Engineer: The target is an HPr domain-containing protein from Fictibacillus: MKTICSKSISLTQGASTFTIQKMTDLAHSLQAFQSNVFLCKNGITLQAKKLSGLVSFFLTLRKGESFLLITEGADAQPAIDQVMKYFSLPQATV

The starting minibinder is: SRELDEALKKVRRIAETANRDVATAHRIAKAGGLEEAERLARISLARTARNISKVIAGIKDPTVKEDVKGVKGYVLLILAGKFNIALSQ

Co-folded model of the target and the binder:
Amino acid sequence: MKTICSKSISLTQGASTFTIQKMTDLAHSLQAFQSNVFLCKNGITLQAKKLSGLVSFFLTLRKGESFLLITEGADAQPAIDQVMKYFSLPQATV
Amino acid sequence: SRELDEALKKVRRIAETANRDVATAHRIAKAGGLEEAERLARISLARTARNISKVIAGIKDPTVKEDVKGVKGYVLLILAGKFNIALSQ
């Protein structure tokens, strides 16, 4: 039975402050999970486990925008927790 | 990789310019200038595609080149969606 978890995330400092290295690290760390990890905004859904999808999503996200994070699979809760680690910390302007 | 990081930094700057164009197109459309806003969207997307292609052309590592080609496709898809919403609201 697949589990579905979701979280609406609002970026107070904008995705442009995410370093390329953090985006790459997140994409790689998500490979350890069986679940699909989706980033959803404006009718577009991207797979965060694909580097090109994850990077493209954050490079085009503006300060103050929000998006929906969805995880689907047997380990959906640990997967969403992993993503939330990257959004639980204050972001500095780079 | 260093080459990937440098390429993505360039793409980020290109995407930031396109995001400002989305905001501008939205303001123009709200003011009743829908044809002008549509023209800006077309110009911005074409310029974004050309500029990312220039970044790709400068990449030597074929694996990095393929990764950035994927980024180009998604960036253009996302921005086109943003323009569509901006013009309709």

Analyst: The structures and binding effects are computed, not measured, and may be mistaken.

Engineer: With the starting design as the reference, will E16L let the binder engage the target more strongly?

Analyst: No, far less strongly, the predictions say. E16, on binder helix 1, has no steady target contact, yet the leucine mutant cannot be placed reliably on the target. The contacts don't explain this loss.

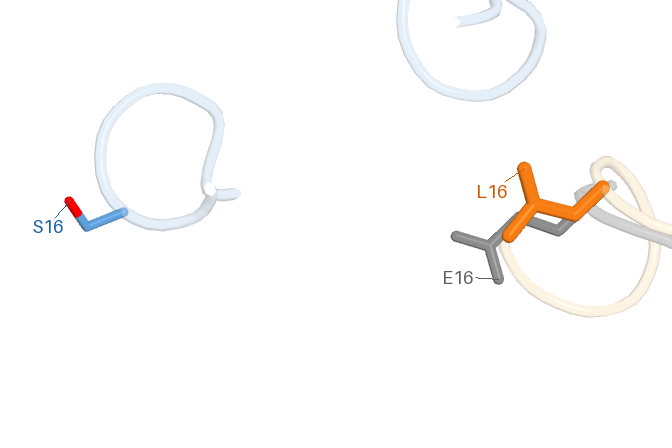
E16L beside target S16, with the old side chain gray, the new one orange and the target blue. Dashes in these pictures mark polar contacts in a single prediction; some don't hold up in repeat predictions, and the text doesn't count them.

Engineer: Does N19D make this a weaker binder?

Analyst: Yes, it is predicted to be far weaker. N19, on helix 1, hydrogen-bonds to the backbone of target T60 and rests against target R62. With aspartate, no convincing complex emerges. Asparagine's side chain can donate a hydrogen bond and charged aspartate's cannot, which may matter more than any attraction to R62.

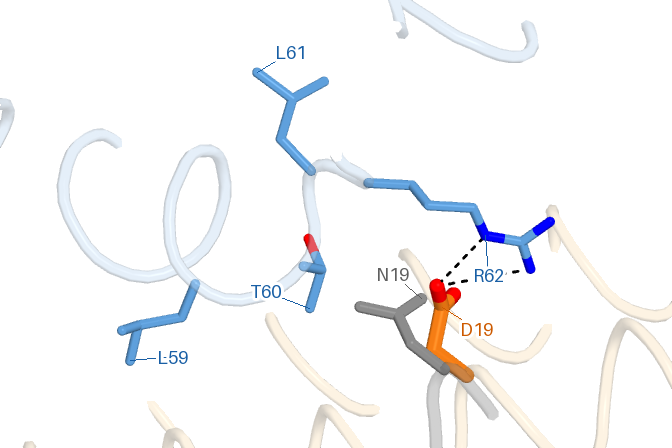
N19D with target L59, T60, L61 and R62.

Engineer: Tighter or looser binding after A15L?

Analyst: Looser, as modelled. A15, on helix 1, only grazes target L59 and T60, and the mutant's placement is uncertain. There may be too little room here for leucine.

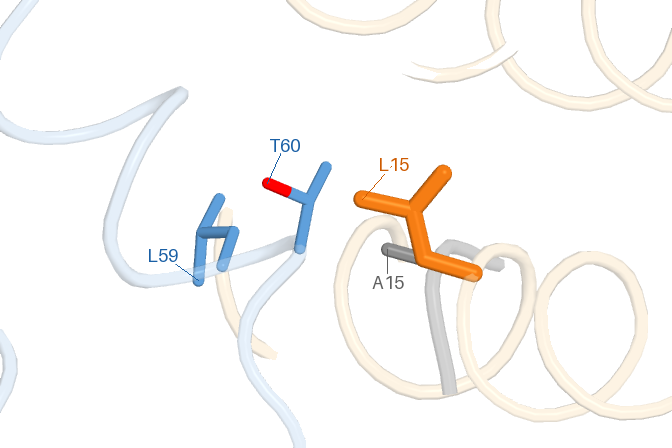
A15L with target L59 and T60.

Engineer: How does G70N/I78Q/L79S/K82Y alter the interaction?

Analyst: The predicted interaction is diminished. On binder helix 3, G70 skims target S52 and S56, I78 lies against L46, S56 and T60, and L79 also meets T60. Binder K82 hydrogen-bonds to the T60 backbone and forms a salt bridge with target E65. The mutant has no dependable bound arrangement. Losing nonpolar packing and a charge pair could both hurt, but the effects can't be separated.

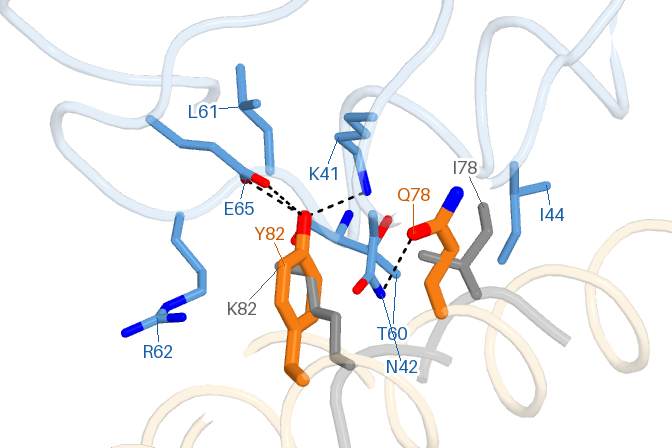
K82Y and I78Q with target residues including N42, I44, T60 and E65.

Engineer: Does L8I/R12H/V71Q/K82M disrupt association?

Analyst: Yes, severe disruption is expected. In the reference, binder L8 touches target I20 and V55, while binder R12 leans on L59 and hydrogen-bonds to the F18 backbone. Binder V71 sits against target S52, its backbone bonding to S56. These positions change along with the salt-bridging K82, and no clear binding mode remains. No single replacement can take the blame.

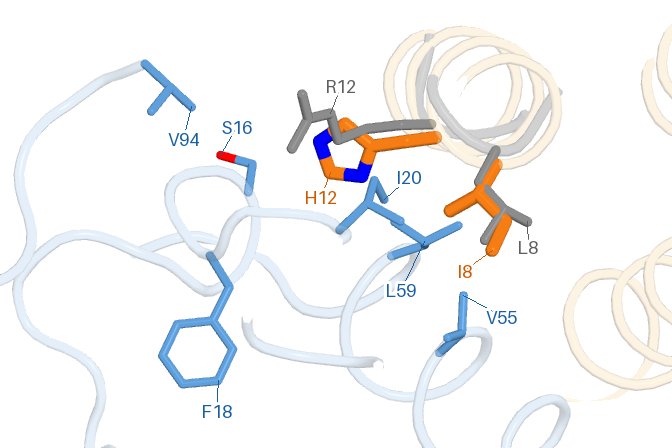
R12H and L8I, overlaid on the reference pose, with target residues including F18, I20, V55 and L59.

Engineer: After R12W alone, does the binder bind more or less avidly?

Analyst: Far less avidly, by prediction. Arginine's contacts with target F18 and L59 give way to an uncertain placement. A rigid, bulky ring may be a poor substitute for a long, flexible, charged side chain.

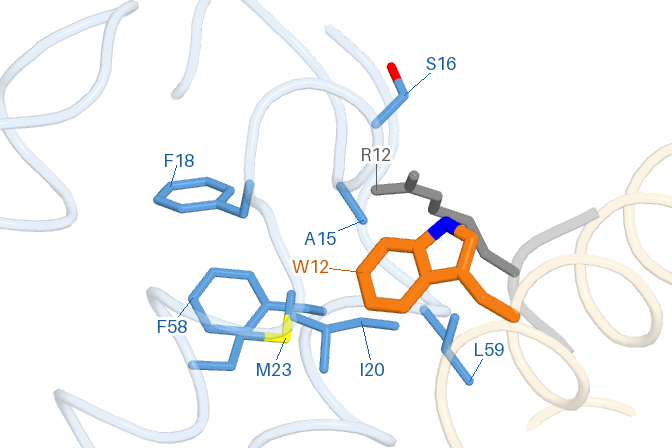
R12W with target residues including F18, I20, F58 and L59.

Engineer: Will V71H let the binder engage more strongly?

Analyst: No, computed binding is far weaker. Valine lies close to the target helix carrying S52 and S56, whereas the histidine mutant finds no reliable fit. That spot probably suits a compact nonpolar side chain.

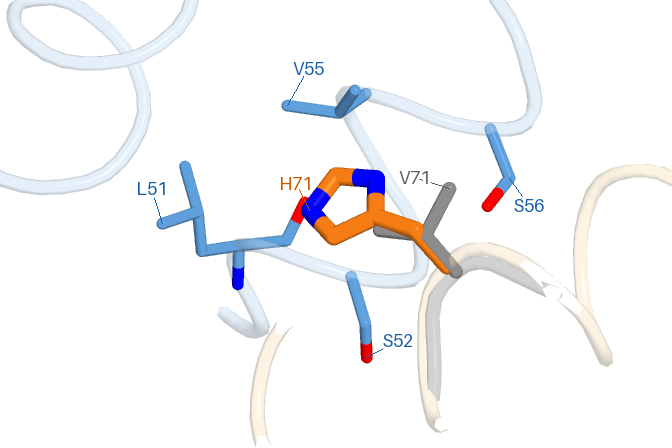
V71H, overlaid on the reference pose, with target L51, S52, V55 and S56.

Engineer: Does D67F make this a weaker binder?

Analyst: No, a stronger one is predicted. D67, on helix 3, only brushes target S52, but phenylalanine settles against L51, S52 and V55. Covering that largely nonpolar patch with a ring plausibly explains the gain. Elsewhere, binder L4, L77 and K82 pick up target I20, I44 and N42, respectively, while binder R12 loses its bond to F18. The D67F mutant becomes the reference.

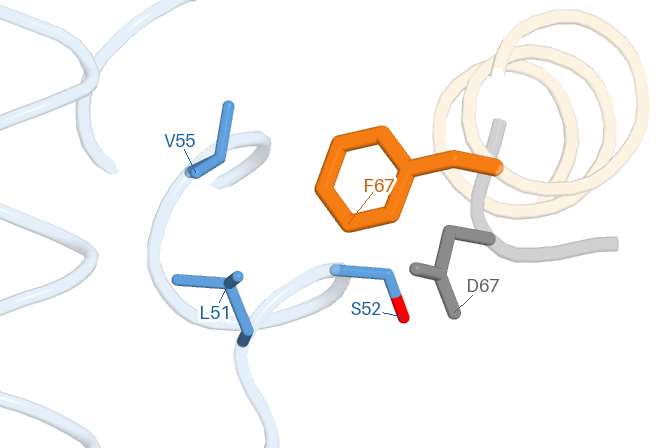
D67F with target L51, S52 and V55.

Engineer: Tighter or looser after D5L/F67I/Y74M/I78L?

Analyst: Neither, really, in the predictions. Binder L5 sits more firmly on target I20 than aspartate does, and L78 adds target I44 and F57. However, I67 loses target V55 and only skims L51 and S52, while M74 gives up tyrosine's contacts with target L46 and K50. Other contacts shift too, including the return of R12's backbone bond to target F18. Gains and losses may cancel, and the reference stays.

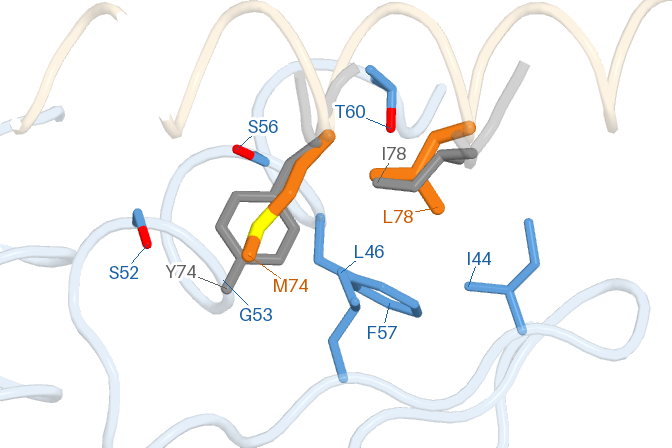
I78L and Y74M with target residues including I44, L46, S52, S56 and F57.

Engineer: How does I78T alter the interaction?

Analyst: The modelled interaction is greatly diminished. Isoleucine spans target L46, S56 and T60, and with threonine the complex is poorly defined. A smaller, more polar side chain probably leaves that surface underfilled.

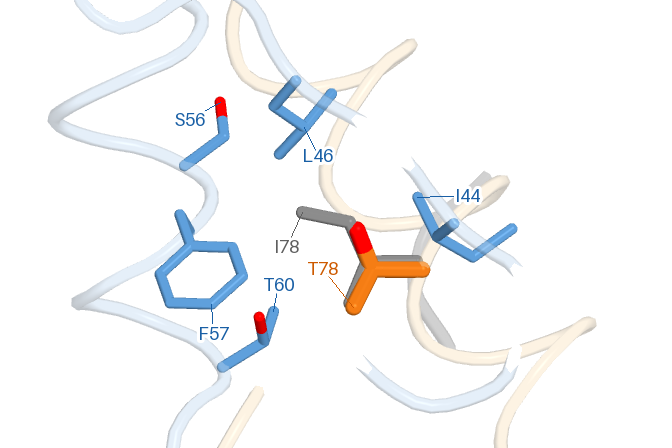
I78T with target I44, L46, S56, F57 and T60.

Engineer: Does R12M disrupt association?

Analyst: Yes, association is predicted to weaken. Methionine rests on target L59 just as arginine does, though binder L4 loses target I20. The local contacts don't explain the drop, but arginine's charged tip may contribute something beyond packing.

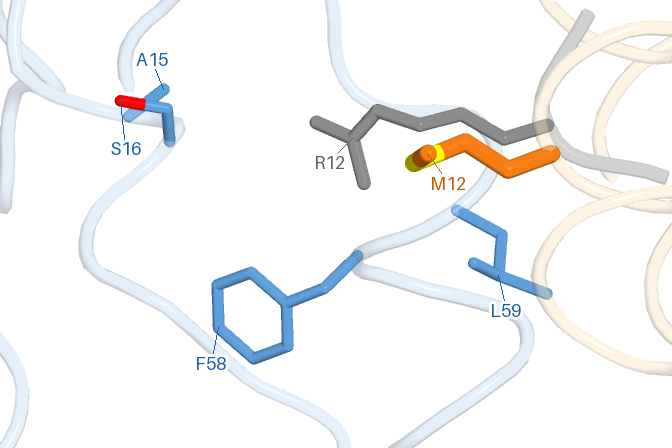
R12M with target A15, S16, F58 and L59.

Engineer: After L77Y, is binding more or less avid?

Analyst: Apparently neither, as computed binding is about the same. Leucine and tyrosine at this helix 3 position both lie against target I44, so the ring seems to add little. The reference keeps leucine.

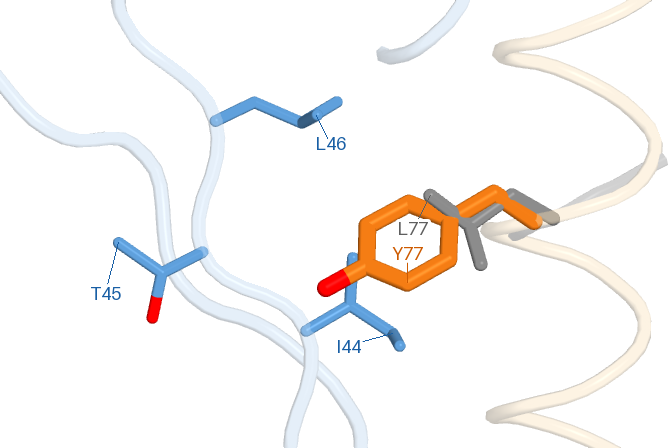
L77Y with target I44, T45 and L46.

Engineer: Will V71S let the binder engage more strongly?

Analyst: No, less strongly, as predicted. Serine keeps the backbone hydrogen bond to target S56 and adds one from its side chain, but loses valine's packing on S52. Binder K82 also parts from target N42. The added bond apparently doesn't repay the lost packing.

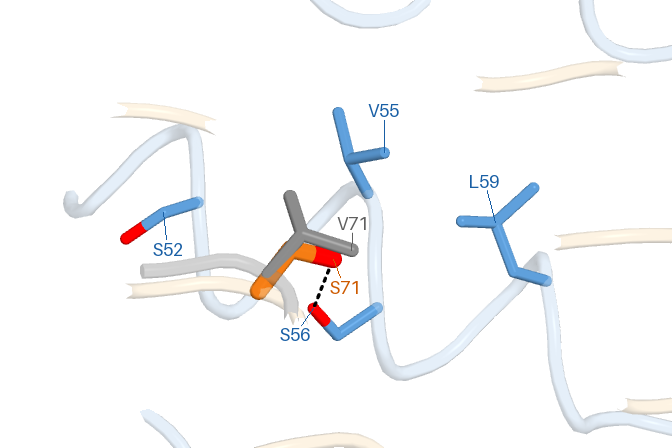
V71S with target S52, V55, S56 and L59.

Engineer: Does I85Y weaken the binder?

Analyst: No, it is expected to strengthen it. Near the end of helix 3, both side chains meet target N42. Binder I78 gains target F57, while K82 loses N42. Tyrosine may offer a broader face to N42 or subtly reseat the helix. The reference now carries D67F/I85Y.

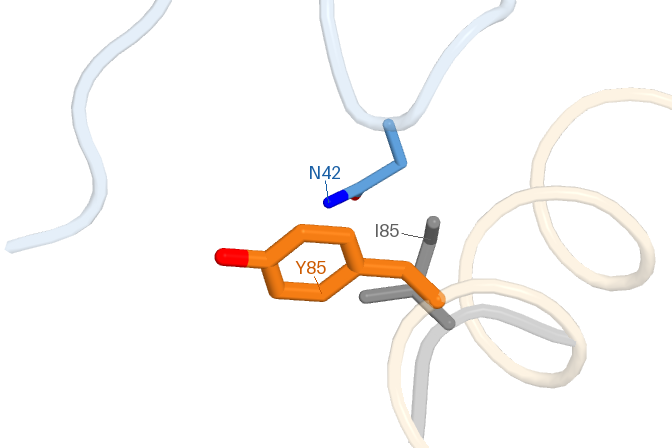
I85Y with target N42.

Engineer: Tighter or looser after R12T/V71L/V75N/G81H?

Analyst: Far looser, according to the predictions. Binder R12 and V71 normally meet target L59 and S52, V75 covers target S56 and T60, and G81 lightly touches target N42 and I44. The mutant has no trustworthy placement. Lost packing or crowding could be responsible, but these replacements aren't tested separately.

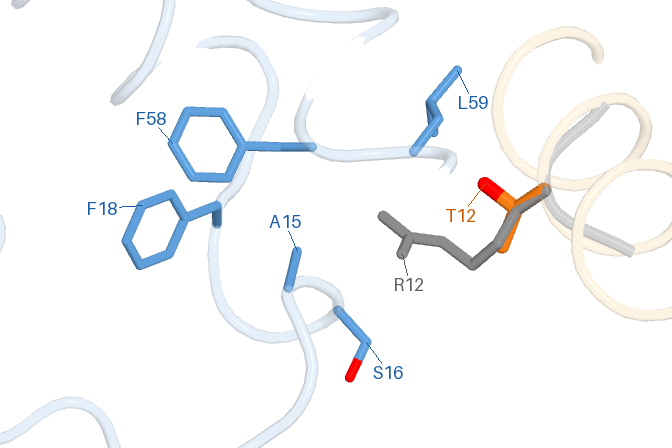
R12T, overlaid on the reference pose, with target A15, S16, F18, F58 and L59.

Engineer: How does L8M alter the interaction?

Analyst: The computed interaction is diminished. In this reference, L8 on helix 1 sits against target V55, whereas methionine reaches I20 and L59 instead. Leucine's shape may fit this nonpolar patch better, and flexible methionine may cost more to hold still.

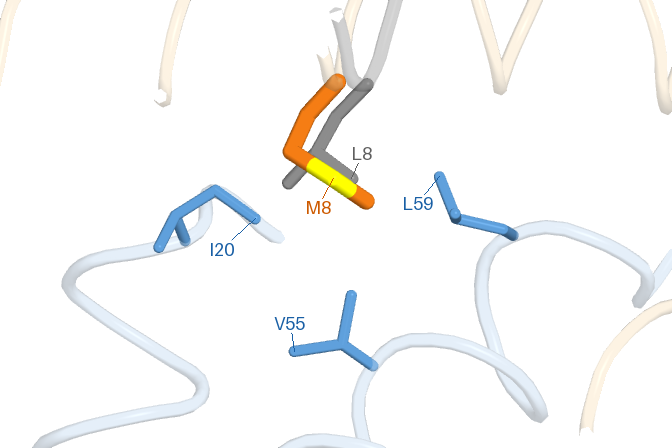
L8M with target I20, V55 and L59.

Engineer: Does N51K/G70E/Y74N/L77R disrupt association?

Analyst: No, association is predicted to improve. Where binder G70 hardly reaches target S52, glutamate lies against it and forms a hydrogen bond. Binder N74 gives up tyrosine's contacts with target S52 and G53, keeps L46 and S56, and hydrogen-bonds to S56, while V71 loses its backbone bond to that serine. R77 trades leucine's packing on target I44 for glancing contact with I44, T45 and L46. Position 51, on binder helix 2, has no steady target contact either way. Pairing the serines with polar side chains may explain the gain, but the credit belongs to the whole set. This mutant becomes the reference.

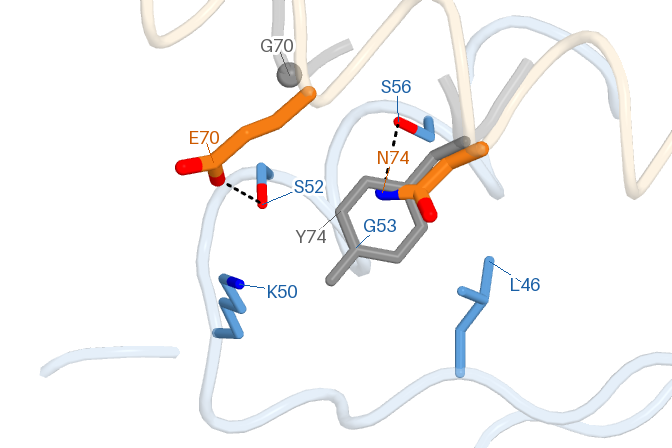
Y74N and G70E with target L46, K50, S52, G53 and S56.

Engineer: Which design is best overall?

Analyst: N51K/D67F/G70E/Y74N/L77R/I85Y has a confidently modelled interface and is predicted to bind far better than the start: SRELDEALKKVRRIAETANRDVATAHRIAKAGGLEEAERLARISLARTARKISKVIAGIKDPTVKEFVKEVKGNVLRILAGKFNYALSQ

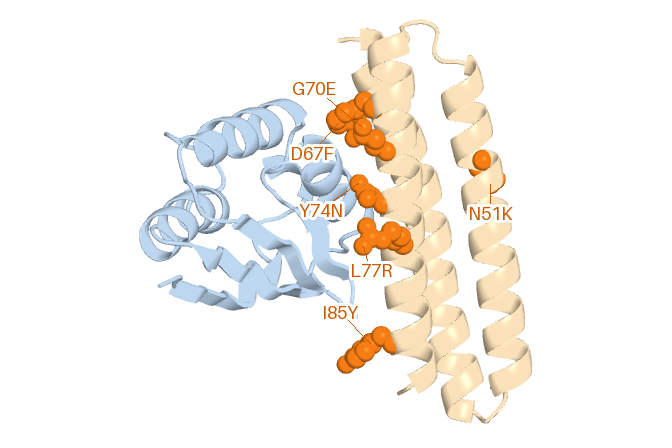
The final complex, with the target pale blue, the binder pale orange and side chains that differ from the start as orange spheres.

Engineer: What does this target want from a binder?

Analyst: The predictions favor nonpolar packing from binder helices 1 and 3, supported by well-placed polar groups. On helix 3, that means phenylalanine at 67 against target L51 and V55, compact valines at 71 and 75, and a substantial aliphatic side chain at 78 against target L46, F57 and T60. Tyrosine at 85 is favored beside target N42. The best design also keeps K82 for target E65 and the T60 backbone, and pairs E70 and N74 with target S52 and S56, though those positions, like 75, are only changed in groups.

On helix 1, the predictions favor leucine at 8 for target I20 and V55, V11 and R12 against target L59, a small residue at 15, and asparagine at 19 for the T60 backbone. Binder E16 is preferred to leucine for reasons the contacts don't show. They disfavor replacing R12, adding bulk at 15, putting aspartate at 19, or making 71 or 78 polar, even when a new hydrogen bond forms.